# A nanobody against a Sphingomonas DUF6894 family protein

The target was a DUF6894 family protein from Sphingomonas.

Target sequence: MPRYRLHLRNEHIDSPDQEGVDLPDLHAARAMAVAGIRDVLAHEVQKGAIDLRGHVDITDDSGGVLETIQFRNAALVIGDSRPQSD

Starting nanobody, numbered sequentially along the chain: QVQLQESGGGLVQAGSSLRLACAATGSTFRIFLMGWYRQAPGKQRGMVAIILSDGDAEYADSVKGRFTISRDNAKNTVYLQMNSLKPEDTATYYCHAVVRRLGSRRRSYNTYWGQGTQVTVSS

Structure prediction before any mutation:
């Protein structure tokens, strides 16, 4: 069973996955990355903030990046009428 | 440790429905995600459906529109409703879970598989 590493990164957070996890395929790795990002966002919203800057790099055990999941793509934002300025 | 127990498999005719269940039991864990995989003889084990703790789900293209994954977080149980079954769906179906250990200061994840349940669809 392949071993994946899920590294969380942005300007303020560099949280490398030093242990990794054995997952059956990239579908499972992607699902885990999305769930992990949503966990982070849920924790931050309880402190009054939603910060969508950042990503998770899914790598193999040798460090090769297989896929990158952006925070902004891990959750659907509904009801925001403010103009995009960033 | 966590144990996964599948149930609901069997022999059915094409066009029939089956509902699989996978119950997770054990001590001091939180289920992070669950899913169903299947393996026919001579084939690799392939993803069928994955469900996140919030209910969001992903499906293999071959089962979209026919299969529905759902979960009961209170029972730590995931279900696979399989409608319009085809002979090509014949396989051993395995439950898969990624769990997070409770009481640890590290965010440690472990993966578990059930023993499998056989689904056979005859023409």
């Amino acid at each position: 069973m392949p071993r994946y590493r899920l590294h969380l990164r942005n300007e303020h957070i560099d949280s490398p996955d030093q242990e990794g996890v054995d997952l059956p395929d990239l579908h499972a790795a992607r699902a885990m990355a999305v769930a992990g990002i949503r966990d982070v966002l849920a924790h931050e919203v309880q402190k009054g903030a939603i910060d969508l800057r950042g990503h998770v790099d899914i790598t193999d055990d040798s460090g090769g990046v297989l896929e990158t999941i952006q925070f902004r793509n891990a959750a659907l934002v509904i009801g925001d009428s403010r103009p995009q300025s960033d | 440790q966590v144990q996964l127990q599948e149930s609901g498999g069997g022999l059915v005719q094409a066009g029939s429905s089956l509902r699989l269940a996978c119950a997770a039991t054990g001590s001091t864990f939180r289920i992070f995600l669950m899913g169903w995989y299947r393996q026919a003889p001579g084939k690799q084990r392939g993803m069928v459906a994955i469900i996140l703790s919030d209910g969001d789900a992903e499906y293999a293209d071959s089962v979209k529109g026919r299969f529905t994954i759902s979960r009961d977080n209170a029972k730590n149980t995931v279900y696979l409703q399989m409608n319009s079954l085809k002979p090509e769906d014949t396989a051993t179906y395995y439950c898969h879970a990624v769990v997070r250990r409770l009481g640890s200061r590290r965010r440690s994840y472990n993966t578990y598989w059930g023993q499998g349940t056989q689904v056979t669809v005859s023409s």

Every structure and every effect on binding described here was predicted by computer, not measured.

## The CDR loops and the target's helical face

We began with F32G, L52Y and T111D together. The binder's F32, in CDR1, had rested on target M32 and A35, its L52 in CDR2 on A31, and its T111 in CDR3 had only grazed M1 and V21 to L23. The variant ranked lower. In a shifted pose, D111 formed a salt bridge with target R3 and a hydrogen bond to the D22 backbone, but sat near D22's like charge. Y52 packed against target A28 and A31, while G32 hardly reached M32 and the binder's L33 lost its packing. The lost hydrophobic contact may have outweighed the gains.

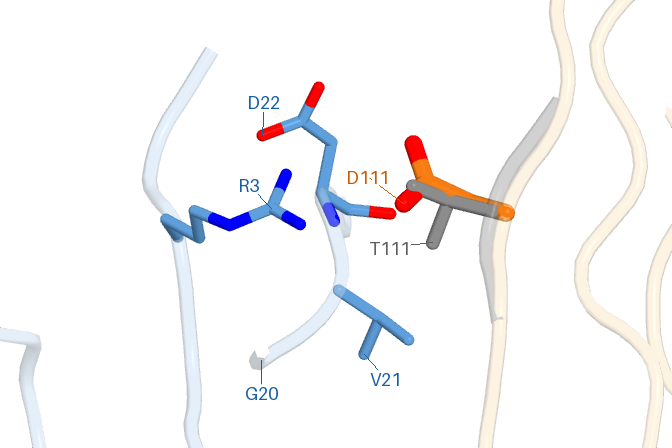
T111D near target R3, G20, V21 and D22, with the old binder laid onto the new pose, the old side chain gray, the new one orange and target residues blue. Only one of the repeated predictions is pictured each time, with dashes for its possible hydrogen bonds; some don't hold up in repeat predictions, and the text doesn't count them.

Next came T28N, at a CDR1 position with no lasting target contact. Predicted binding was unchanged. The asparagine made no stable contact either, so we stayed with the starting design.

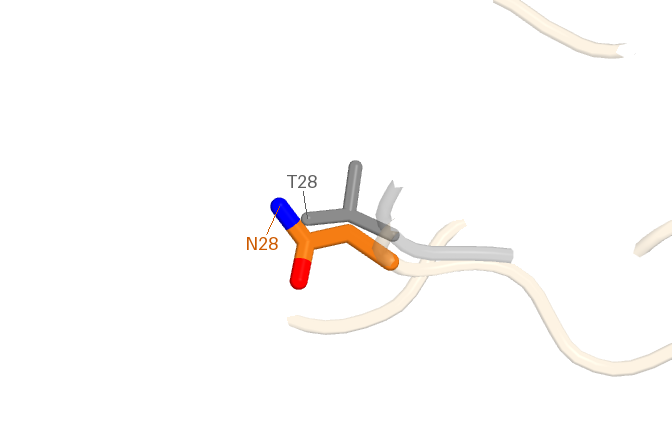
T28N, with no target residue near enough to draw.

F32L and T111V then replaced the binder's aromatic ring on target M32 and A35, and its threonine beside D22. The modelled interface deteriorated. No reliable binding pose emerged, so there were no contacts to explain the result or single out either substitution.

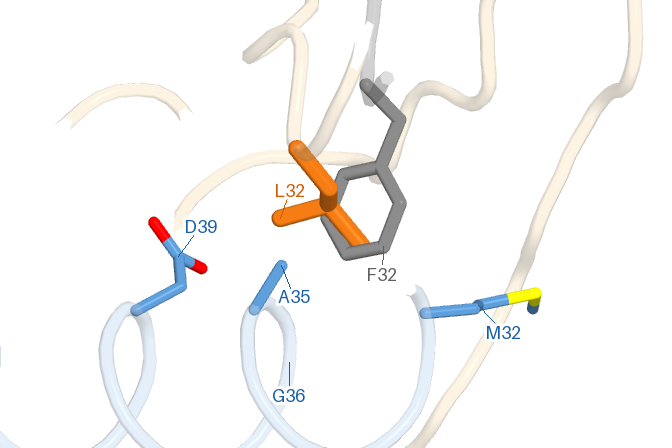
F32L with target M32, A35, G36 and D39.

G103R put a long, charged side chain on a CDR3 glycine that did not engage the target. The variant ranked about level, presumably because the arginine also found no partner.

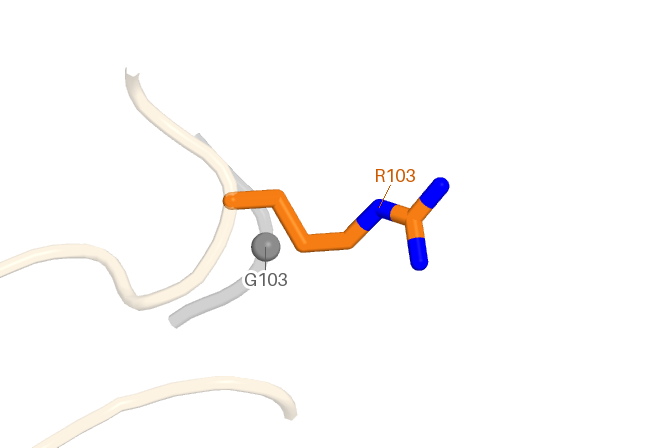
G103R, with no target residue in drawing range.

The following variant combined L52Y, V98F and R106K. The binder's L52 had touched target A31, V98 in CDR3 had packed against M32, and R106 had formed a salt bridge with E19. Predicted binding was sharply reduced. The complex could not be modelled with confidence. Two bulky rings may have crowded the helix, though the lysine could also have contributed.

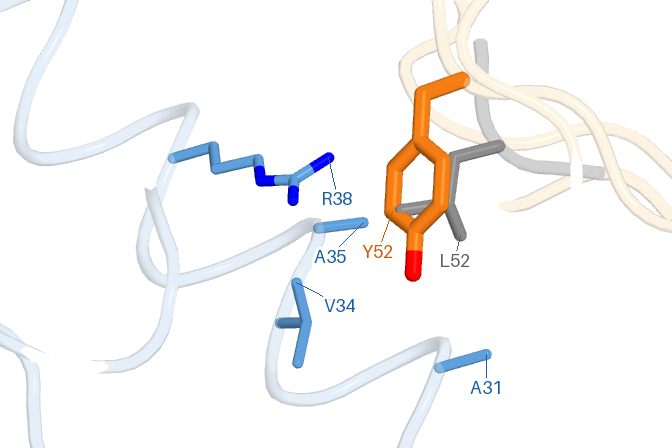
L52Y with target A31, V34, A35 and R38.

## CDR3, the target's loop and the charged rim

R101N and T111S both lay in CDR3, where R101 had no steady partner and T111 only brushed the target's loop. This variant ranked higher and became the running best. N101 remained unengaged, but S111 formed a hydrogen bond to the backbone of target D22. Dropping threonine's methyl group may have let the hydroxyl approach more closely, although serine was not tested alone.

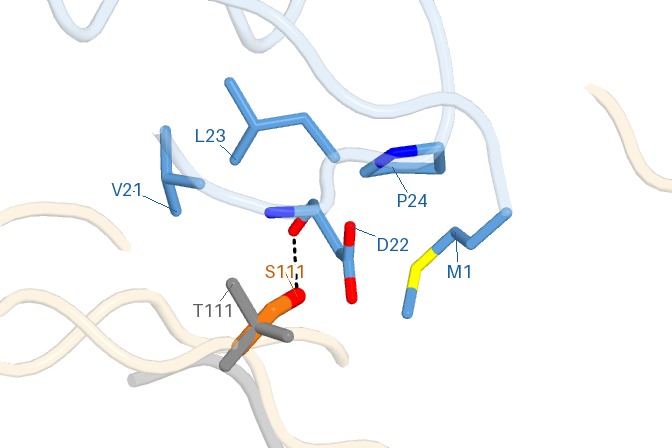
T111S with target M1, V21, D22, L23 and P24.

On that background came D54I and Y109D. The binder's D54, in CDR2, had paired with target R38, and Y109, in CDR3, had lain against M32. The variant ranked far lower. Its pose was uncertain, but the chemistry suggested two mismatches: a hydrocarbon offered to an arginine and a charge offered to a methionine.

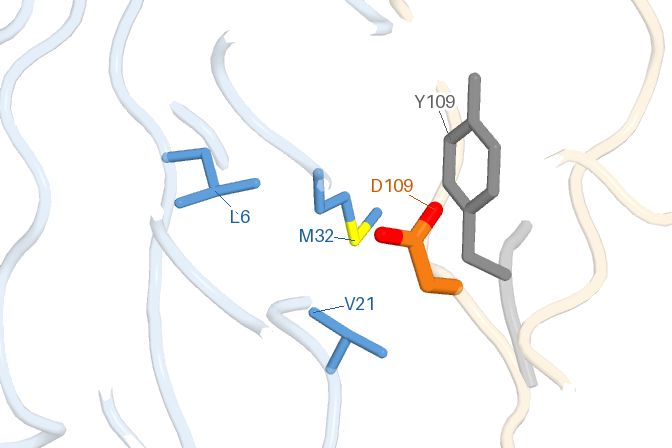
Y109D with target L6, V21 and M32, the variant laid onto the earlier design's pose.

D56N, E58D and R107Y followed. In CDR2, D56 had formed a salt bridge with target R38 and E58 a hydrogen bond with H27, while R107 in CDR3 had skimmed E19. Predicted binding was reduced. The nanobody docked differently, with N56 unengaged, D58 against target M1 and Y107 just reaching S15. Neutralizing one acid and shortening the other may have loosened CDR2's hold.

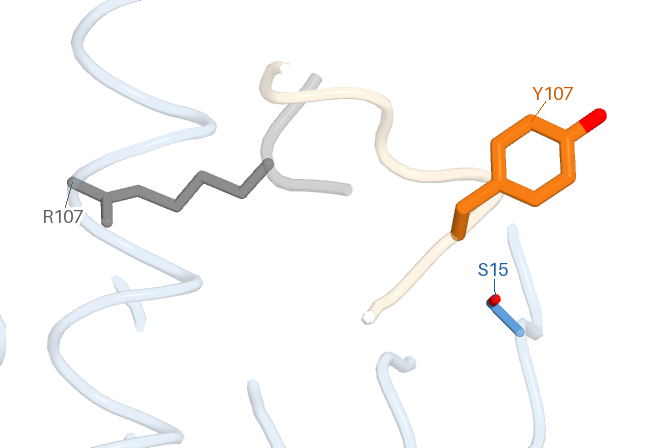
R107Y with target S15, the old binder laid onto the new pose.

Another variant carried D54G, Y109S and S111T, altering the binder's salt bridge to R38, its ring on M32 and its hydrogen bond to D22. The modelled interface deteriorated greatly. G54 lost contact, S109 only grazed target V21 and M32, and the restored threonine again lacked the backbone hydrogen bond. New packing by the binder's L52 on V34 and E58 on H27 apparently could not compensate.

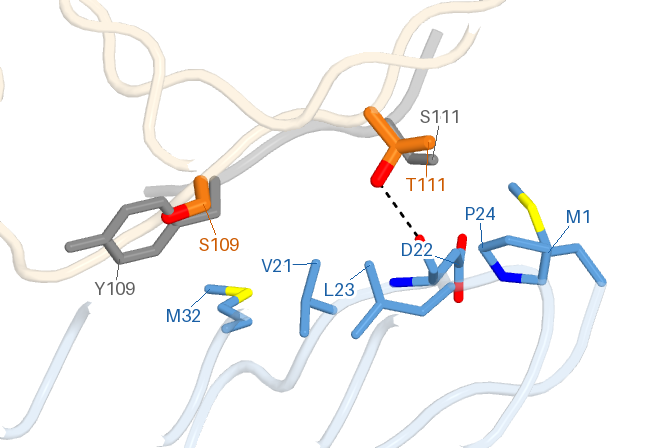
S111T and Y109S with target M1, V21, D22, L23, P24 and M32.

## The CDR1 and CDR3 edges

T28N came up again, now on the running best, where the binder's T28 still had no stable contact. The ranking held steady. N28 likewise stayed clear of the target and was not kept.

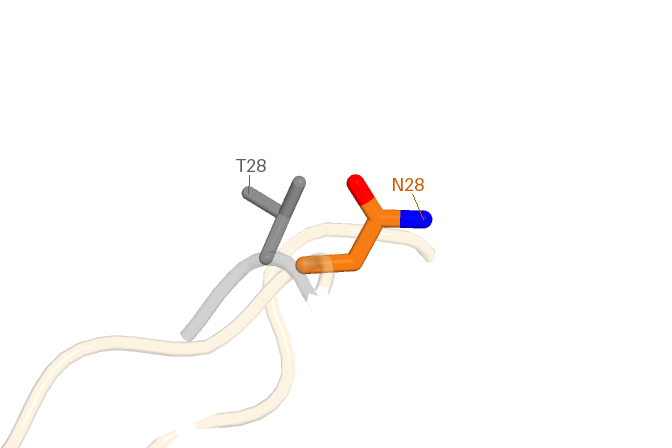
T28N, without any target residue close enough to show.

V99A, S108V and N110H changed CDR3 together. V99 and N110 had lacked steady contacts, and S108 had lightly touched target E19. Predicted binding improved, giving us a new running best. V108 packed against E19, H110 just reached V21, and A99 stayed unengaged. The binder's S111 also gained packing on target M1, while its F32 lost M32. A closer fit along the target's loop was a plausible cause, though no single substitution could be credited.

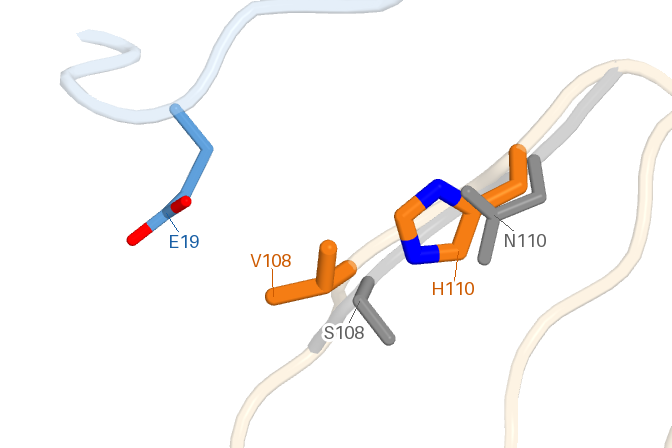
S108V and N110H with target E19.

F32P then replaced the CDR1 phenylalanine, which by now packed only on target A35. The modelled interface improved, and proline joined the running best. P32 settled against target M32, the binder's L33 gained A28, and E58 packed against H27. Meanwhile its I50 lost A28 and its R107 lost a salt bridge with D39. Proline's compact ring may have stiffened CDR1 while still offering a nonpolar surface, a combination neither glycine nor leucine would supply.

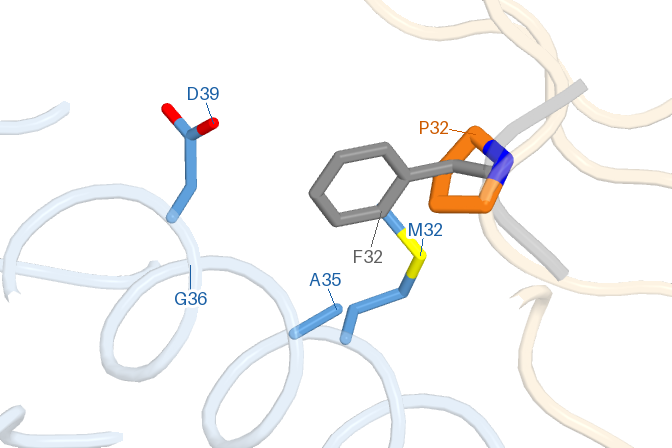
F32P with target M32, A35, G36 and D39.

A57P in CDR2 arrived with G103R and R105P in CDR3, all at positions without persistent target contacts. Predicted binding was essentially unchanged. None of the new residues engaged the target, and none was carried forward.

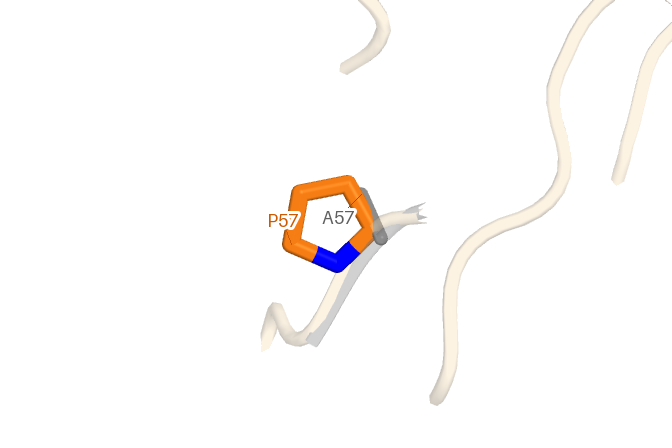
A57P, with no target residue near enough to appear.

## The helix from target H27 to R38

E58N shortened and neutralized the CDR2 glutamate that packed against target H27 and hydrogen-bonded to it. The variant ranked about the same and was set aside. N58 lost those contacts, which suggested they contributed little in this design.

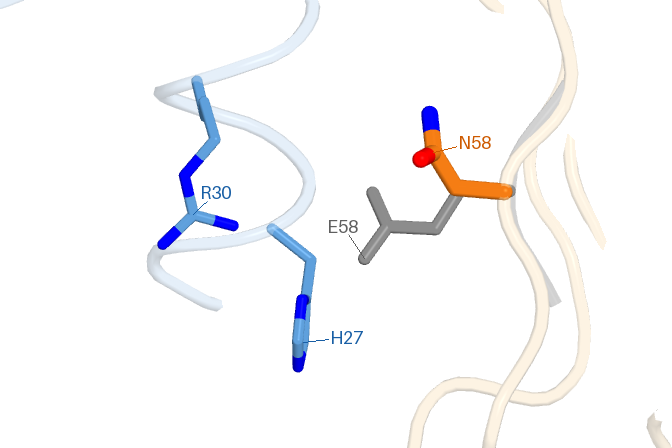
E58N with target H27 and R30.

V98I added one carbon to the CDR3 valine lying against target L23 and M32. It ranked lower. Isoleucine touched the same residues, so the contacts did not explain the drop. The space may already have been filled, which would also fit the earlier variant containing phenylalanine here.

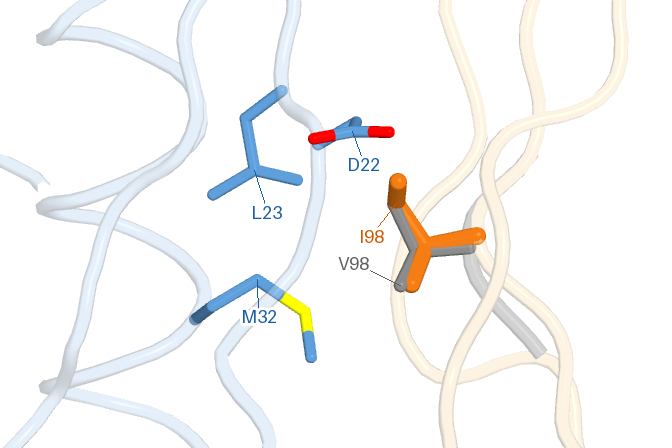
V98I with target D22, L23 and M32.

L33E was paired with I50L. The binder's L33, in CDR1, had covered target A28, A31 and M32, and I50, in CDR2, had leaned on H27. Predicted binding was greatly reduced. L50 kept the H27 contact, whereas E33 only brushed A31 and M32. Placing a charge on this nonpolar patch seemed the likelier cause.

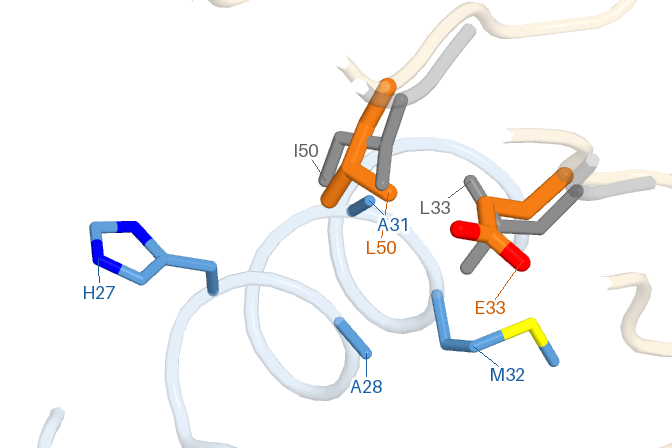
L33E and I50L with target H27, A28, A31 and M32.

L52A, D54T and R106Y changed the binder's leucine on target A31 and its salt bridges to R38 and E19. The modelled interface deteriorated severely. The pose changed, and none of the new residues held a steady contact, probably because alanine was too short and neither threonine nor tyrosine carried a complementary charge.

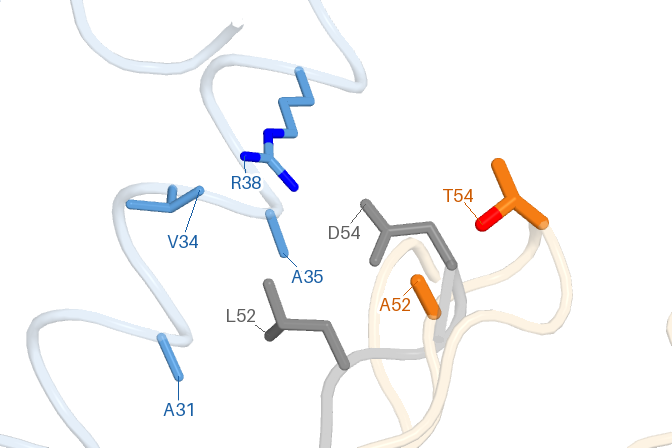
L52A and D54T with target A31, V34, A35 and R38.

L33F, D54G and S111D replaced the binder's leucine on the nonpolar patch, its aspartate paired with R38, and its serine against M1 and the D22 backbone. This variant ranked far lower. F33 still covered target A28, A31 and M32, but the binder's P32 lost M32, G54 was unengaged and D111 only grazed M1 and D22. The missing polar contacts and the larger ring could each have played a part.

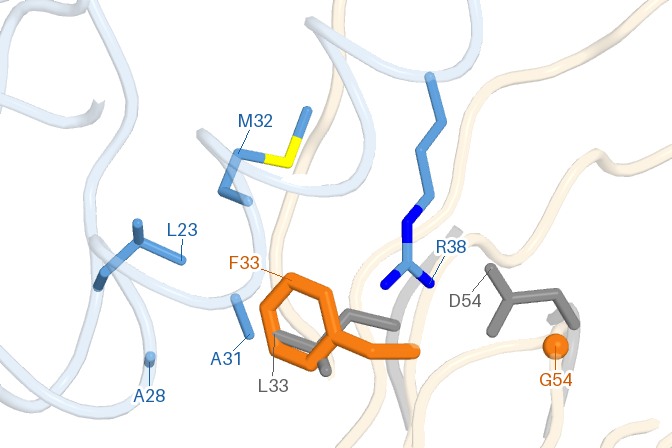
L33F and D54G with target L23, A28, A31, M32 and R38.

## The interface as a whole

The best design was the one reached with F32P, which also carried V99A, R101N, S108V, N110H and T111S. It ranked far higher than the start, and its interface was predicted with confidence.

Final sequence: QVQLQESGGGLVQAGSSLRLACAATGSTFRIPLMGWYRQAPGKQRGMVAIILSDGDAEYADSVKGRFTISRDNAKNTVYLQMNSLKPEDTATYYCHAVARNLGSRRRVYHSYWGQGTQVTVSS

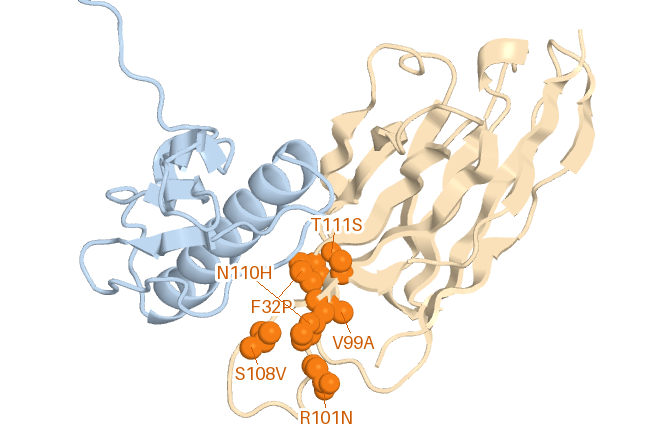
The whole final complex, with the target pale blue, the binder pale orange and side chains that differ from the start as orange spheres.

The predictions favored a closely fitted nonpolar center on target L23, A28, A31 and M32, covered by the binder's P32, L33, L52, V98 and Y109. Single substitutions supported proline at 32 and valine over isoleucine at 98. The binder's framework residues Y37, M47 and W113, along with I50 and H96, extended the contact over target M1, P24, D25 and H27, though of these only I50 was varied.

Around that center, the models favored complementary charges: the binder's D54 and D56 facing target R38, its R106 facing E19, and its R30 facing D39. Every variant that replaced D54 ranked far lower, although always alongside other substitutions. Along the target's loop, the preferred design placed V108 against E19 and a small hydroxyl, S111, at the D22 backbone. Binder positions 28, 57, 58, 103 and 105 tolerated the substitutions in variants that ranked level. The predictions argued against putting charge or extra bulk into the nonpolar center, placing an acid beside target D22, or giving up the salt bridges to R38.